The target is a GntR C-terminal domain-containing protein from Halomonas, and the sequence used may cover only one domain of it. The site is a largely helical surface with a nonpolar centre and polar edges.

Target sequence: MIPQLVREIYAFRYSAEPVVAGLAALAAQAEDIDQLENAFAGMQSTAGSVDSRAEHAEYDVAFHDAAYRASHNLVWRQMGHLLRPSIMALVHRSQHRTDTLDDSLARHRQVLEAIRNRDVNAAENAAREVLRRTATDLGIVSQ

Starting binder, a 64-residue minibinder with two helices: MKKRRNMKKMVKNALRILRVMMRFFEEADGETDETKVFLKEAKVTEKDLEEILEELEEELKEEQ

All structures and outcomes were computed by structure prediction, and none was measured. At the start, binder helix 1 lay along target Leu5, Ile9, Phe12 and Trp76, while helix 2 met target Val75, His81 and Leu82. Each step edited the best binder so far, the parent, and edits were carried forward only if the prediction improved.

## Step 1

The Asp48Asn/Leu49Ile/Glu55Ser variant was predicted to be a far better binder than the starting design and became the parent. On helix 2, Asp48 had made no lasting contact, whereas the neutral amide of Asn48 hydrogen-bonded to target Gln78. Residue 49 shifted from target Val75 to Met79, and residue 55 stayed off the interface. The new bond and altered packing may both have helped.

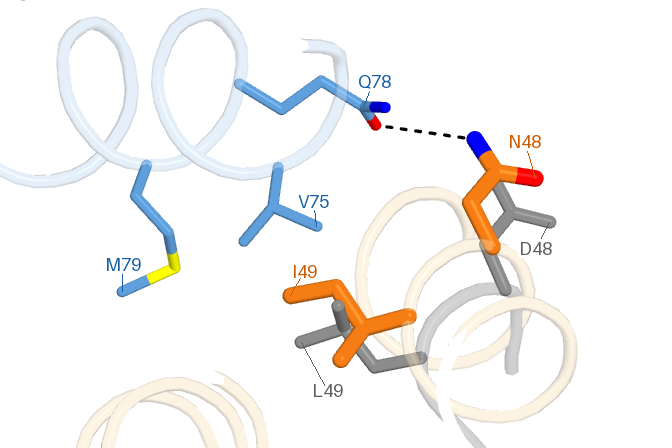
Leu49Ile and Asp48Asn near target Val75, Gln78 and Met79, with old side chains gray, new ones orange and target residues blue. In every panel, a dashed line is a polar contact in that particular model; a bond that most other predictions lack is treated as absent in the text.

## Step 2

Introducing Met10Gln/Phe24His/Phe38Tyr weakened predicted binding greatly, and the variant could not be placed reliably. In the parent, Met10 had rested against target Ala16, Val19 and Trp76, Phe24 against target Ile2 and Leu5, and Phe38 against target Leu82. Each edit brought a polar group to a nonpolar contact, although their separate costs were unknown.

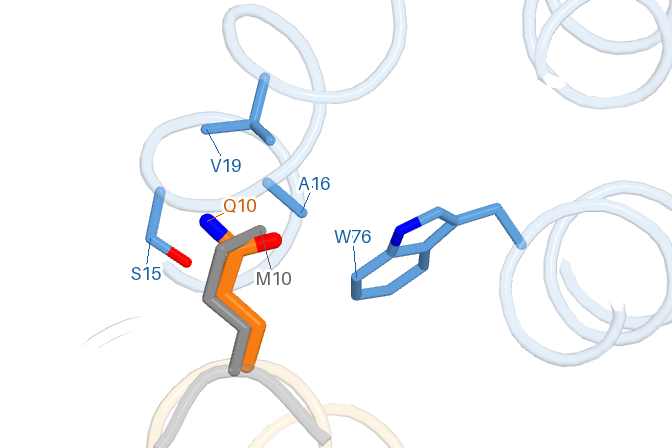
Met10Gln, laid onto the parent's pose, with target Ser15, Ala16, Val19 and Trp76.

## Step 3

With Ile17Ala/Ala42Gly/Ile52Glu in place, predicted binding fell sharply and no dependable complex emerged. Ile17 had contacted target Glu8, Ile9 and Phe12, and Ala42 had met target Leu82. Glu52 put a charge where isoleucine had covered target Leu74 and Val75, a probable mismatch, and Gly42 may have loosened helix 2.

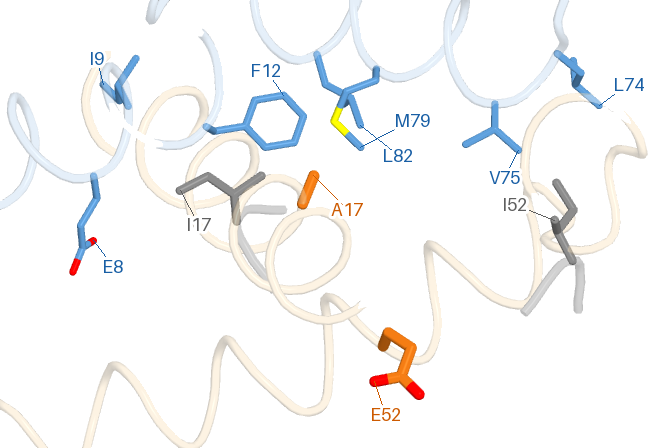
Ile17Ala and Ile52Glu with target Glu8, Ile9, Phe12, Leu74, Val75, Met79 and Leu82.

## Step 4

The predicted effect of Lys3Arg/Val11Ala/Ile17Thr/Ile52Leu was favorable, and this variant became the parent. Thr17 kept the isoleucine's contacts with target Glu8, Ile9 and Phe12 and added a hydrogen bond to the Glu8 backbone. Leu52 retained target Val75 but lost Leu74, residue 11 remained marginal, and residue 3 stayed unengaged. Binder Met7 also reached target Trp76. The gain could not be assigned to one edit.

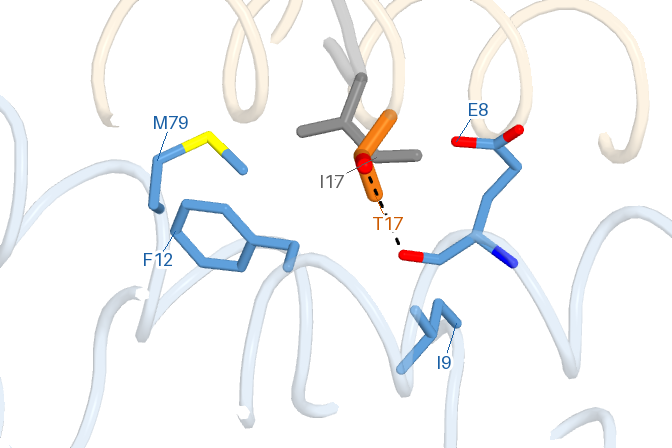
Ile17Thr with target Glu8, Ile9, Phe12 and Met79.

## Step 5

The set Met21Val/Val44Thr/Ile49His fell far short of the parent in predicted binding, leaving its placement uncertain. Met21 had stretched across target Leu5, Ile9, Leu82, Leu83 and Ser86, a span beyond the reach of valine. Val44 had only grazed target Gln78. His49 brought a polar ring to where isoleucine had met target Val75, another possible cause.

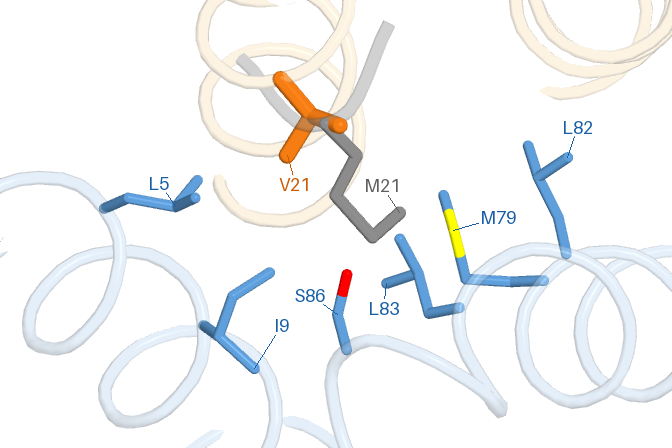
Met21Val with target Leu5, Ile9, Met79, Leu82, Leu83 and Ser86.

## Step 6

The Arg5Tyr/Thr17Ala/Met21Gln/Phe24Leu variant was modelled as a far worse binder than the parent. Ala17 lost the backbone hydrogen bond and kept only target Phe12. Gln21 hydrogen-bonded to target Ser86 and retained Leu83, but gave up the methionine's other nonpolar partners. Phe24 had covered target Met1, Leu5, Ala89 and Arg93, whereas Leu24 reached only Leu5. Residue 5 stayed off the interface, so thinner packing at the other positions was the likelier cause.

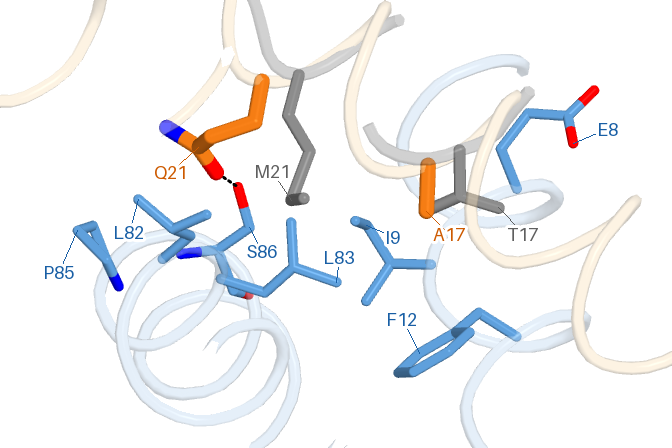
Met21Gln and Thr17Ala with target Glu8, Ile9, Phe12, Leu82, Leu83, Pro85 and Ser86.

## Step 7

When Asn13Asp/Val20Ile/Phe24Tyr was introduced, predicted binding weakened greatly. Ile20 kept target Glu8 but lost Gln4 and Leu5. Tyr24 lay against target Ile2 and Leu5, no longer reaching Met1, Ala89 or Arg93. Asp13 only brushed target Phe12 and Ser15, as asparagine had, but added a negative charge. Binder Thr17 also lost its backbone hydrogen bond, suggesting that helix 1 sat differently.

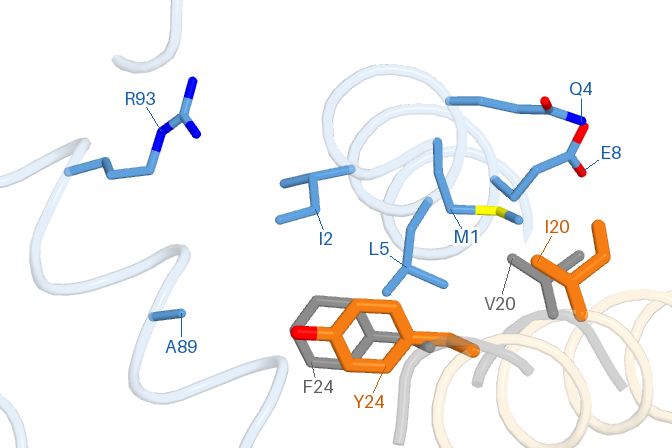
Phe24Tyr and Val20Ile with target Met1, Ile2, Gln4, Leu5, Glu8, Ala89 and Arg93.

## Step 8

With Met10Leu/Glu27Leu/Ala42Ile/Thr45Ser in place, computed binding dropped steeply. Leu10 kept the methionine's partners and added target Ser15, while Leu27 lost a faint contact with target Met1. Ile42 pressed against target Leu82 as Ser45 let go of it. Binder Thr17 lost its hold on target Glu8 and Ile9, so the branched side chains at 10 and 42 may have shifted the binder.

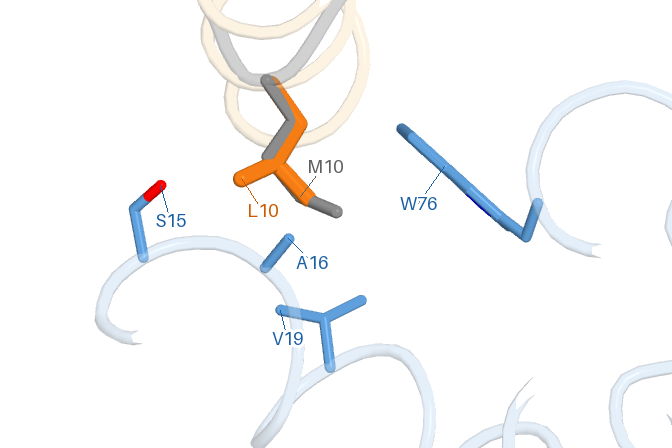
Met10Leu with target Ser15, Ala16, Val19 and Trp76.

## Step 9

Phe24Leu/Glu27Met/Phe38Tyr/Thr45Ala was strongly unfavorable for predicted binding. Leu24 again reached only target Leu5, and Met27 made no lasting contact. Tyr38 hydrogen-bonded to the backbone of target Leu82 but lost Pro85, while Ala45 kept target Gln78 and lost Leu82. The new bond apparently did not repay the packing lost on both helices.

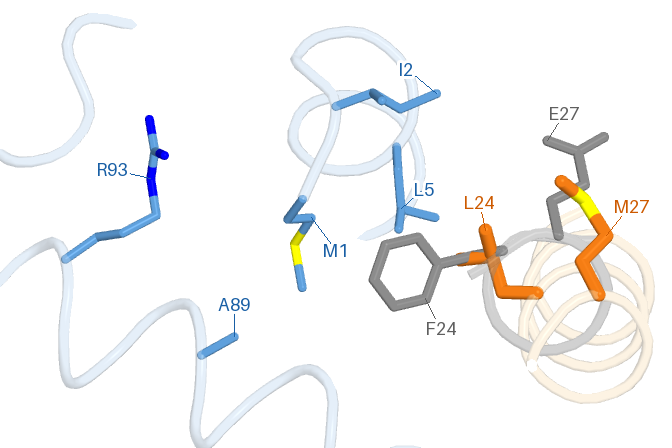
Phe24Leu and Glu27Met with target Met1, Ile2, Leu5, Ala89 and Arg93.

## Step 10

The set Ala11Gly/Glu27Asp/Phe38Tyr underperformed the parent by a wide margin in the prediction. Tyr38 kept target Leu82 and Pro85 and again formed the backbone hydrogen bond. Gly11 grazed target Trp76 as alanine had, and Asp27 lost a faint contact with target Met1. Binder Leu52 also left target Val75. These modest changes did not explain so large a drop, although glycine may have destabilized helix 1.

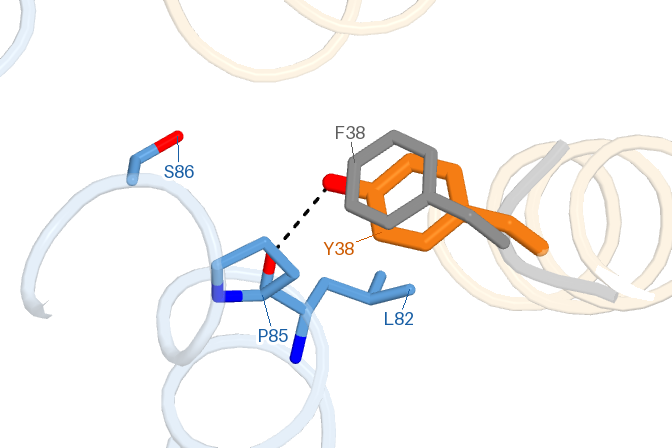
Phe38Tyr with target Leu82, Pro85 and Ser86.

## Step 11

The Lys2Arg/Met10Ala/Val20Leu variant was predicted to bind better than the parent and replaced it. Ala10 kept target Ala16 and Trp76 and traded Val19 for Ser15, while binder Met7 took over Val19. Leu20 retained target Gln4, Leu5 and Glu8, and residue 2 stayed unengaged. Binder Arg3 now hydrogen-bonded to target Asn121 and formed a salt bridge with Glu124, although binder Met21 kept only target Leu83. The smaller residue 10 may have let the start of helix 1 settle closer.

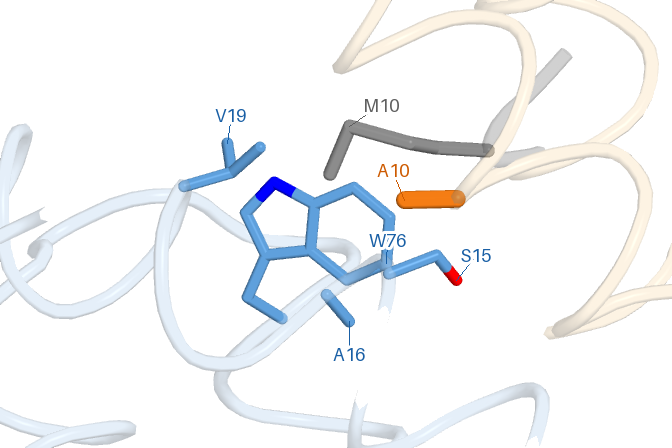
Met10Ala with target Ser15, Ala16, Val19 and Trp76.

## Step 12

Introducing Met1Leu/Met21Val/Lys61Ala left predicted binding about the same, so the parent was kept. Binder residues 1 and 61 lay off the interface before and after. Val21 only brushed target Leu5 and Leu83, while binder Thr17 gained target Phe12 and binder Leu18 gained target Met79. Unlike in step 5, Met21 had been touching only Leu83, so shortening it probably sacrificed little.

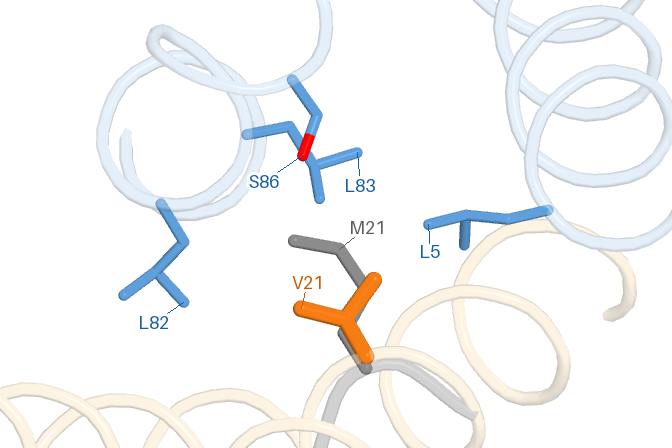
Met21Val with target Leu5, Leu82, Leu83 and Ser86.

## Step 13

With Asn13Tyr/Arg16Ala/Ala42Gly in place, predicted binding fell sharply and the complex was poorly defined. Asn13 had hydrogen-bonded to target Ser15 and the Ala11 backbone while lying against Phe12, an arrangement a bulky tyrosine was unlikely to reproduce. Ala16 could not keep the arginine's salt bridge to target Glu8. Gly42 replaced an alanine that skimmed target Leu82 and may again have weakened helix 2.

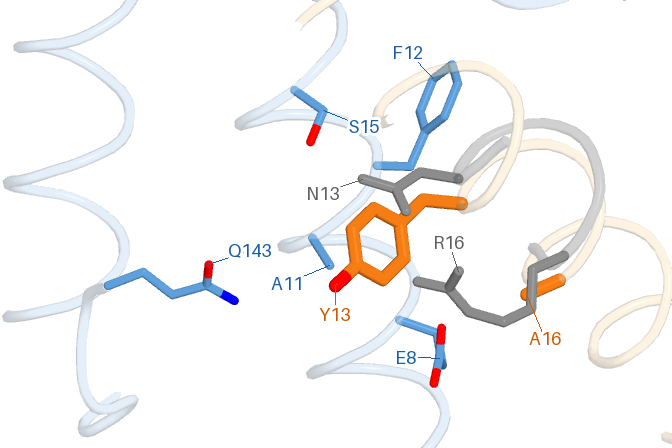
Asn13Tyr and Arg16Ala with target Glu8, Ala11, Phe12, Ser15 and Gln143.

## Step 14

Thr17Ala/Met21Val/Leu52Met was roughly neutral for predicted binding and was not carried forward. Ala17 lost the backbone hydrogen bond to target Glu8 and made only light contacts. Val21 still met target Leu83, and Met52 still met target Val75. Binder Ala14 gained target Trp76 and binder Leu18 gained target Met79, perhaps in compensation. The Thr17 hydrogen bond thus appeared dispensable in this parent.

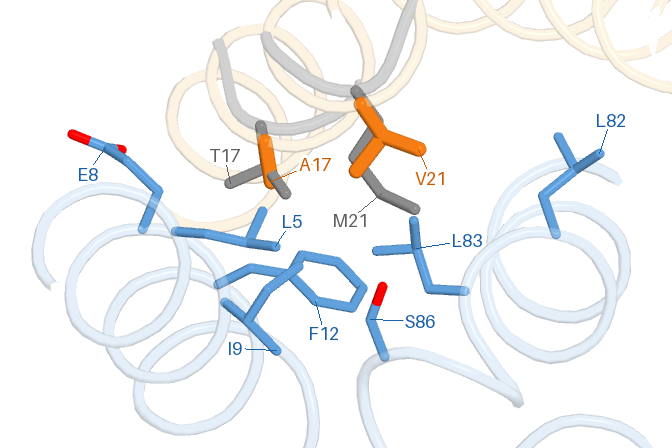
Thr17Ala and Met21Val with target Leu5, Glu8, Ile9, Phe12, Leu82, Leu83 and Ser86.

## Step 15

The set Ala10Gly/Met21Thr/Thr45Asp stood far below the parent in predicted binding, with no trustworthy placement. Gly10 removed the methyl group that had met target Ser15, Ala16 and Trp76, and Thr21 brought a hydroxyl toward target Leu83. Asp45 placed a charge where threonine had nestled among target Gln78, Met79 and Leu82. Any of these could have disrupted the largely nonpolar interface.

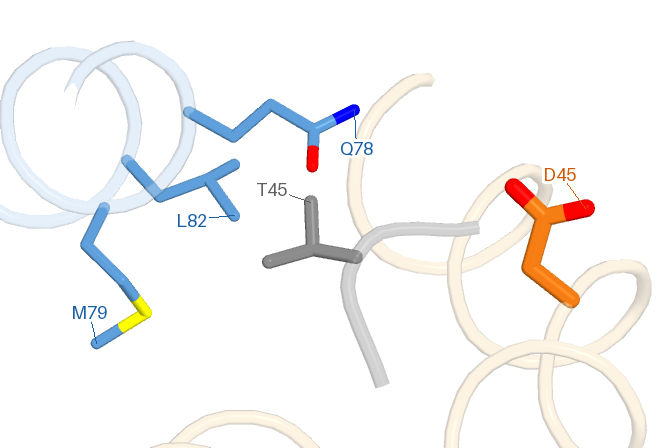
Thr45Asp, laid onto the parent's pose, with target Gln78, Met79 and Leu82.

## Step 16

The Thr17Ala/Leu20Ala/Ile49Ala variant was predicted to bind about as well as the parent, which was retained. Ala17 lay against target Phe12 instead of Glu8 and Ile9, Ala20 kept target Leu5 and Glu8, and Ala49 grazed target Val75 much as isoleucine had. Binder Leu18, Met21 and Leu52 gained target Met79, Leu5 and Trp76, respectively, suggesting that neighbours made up for the smaller side chains.

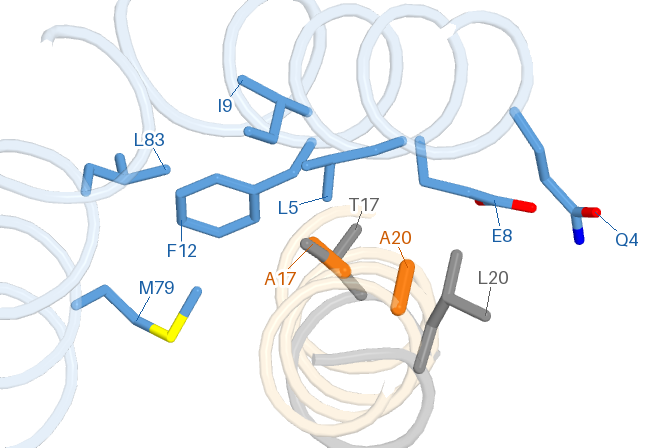
Thr17Ala and Leu20Ala with target Gln4, Leu5, Glu8, Ile9, Phe12, Met79 and Leu83.

## Step 17

When Asn6His/Thr17Glu/Ile49Thr was introduced, predicted binding weakened greatly. His6 met target Val19 and hydrogen-bonded to Glu124, but binder Arg3 lost its salt bridge to that glutamate. Thr49 touched target Val75 and Met79 more firmly than isoleucine had. Glu17 left target Glu8 and Ile9 for Ala11 and Phe12, and binder Ala10 lost target Ser15 and Ala16. Repulsion between Glu17 and target Glu8 may have displaced helix 1.

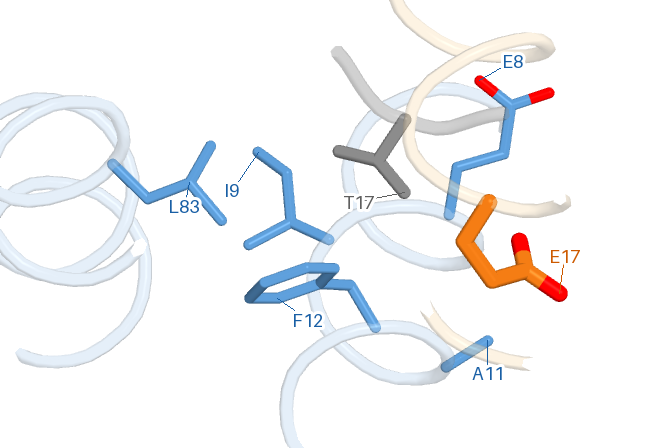
Thr17Glu with target Glu8, Ile9, Ala11, Phe12 and Leu83.

## Final design and target preferences

The best design came from step 11 and carried the edits of steps 1, 4 and 11. It was predicted to bind far better than the start, with a confidently modelled interface.

Final sequence: MRRRRNMKKAAKNALRTLRLMMRFFEEADGETDETKVFLKEAKVTEKNIEELLESLEEELKEEQ

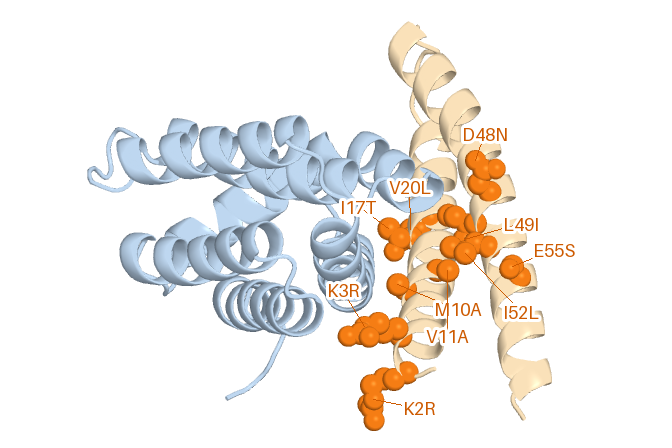
The final complex, with the target pale blue, the binder pale orange and side chains that differ from the start as orange spheres.

Because edits came in groups, preferences at single positions remained inferences. On binder helix 1, the predictions favored small residues at 10 and 14, against target Trp76 and Phe12, and threonine or alanine at 17. Nonpolar side chains suited 7, 20 and 21, facing target Val19, Leu5 and Leu83, with some freedom of size at 20 and 21. Phe24 covered target Ile2 and Leu5. The polar anchors were Arg3 to target Asn121 and Glu124, Asn13 to target Ala11 and Ser15, and Arg16 to target Glu8.

On helix 2, the predictions favored Phe38 and Thr45 against target Leu82, and nonpolar residues at 49 and 52 near target Val75. Glu41 and Asn48 supplied hydrogen bonds to target His81 and Gln78.

The predictions disfavored sets that put glycine into either helix, an acidic residue at binder position 13, 17, 45 or 52, a polar residue at 21 or 49, or any tested replacement for Phe24 or Phe38. Overall, they favored a close nonpolar fit edged by well-matched polar contacts.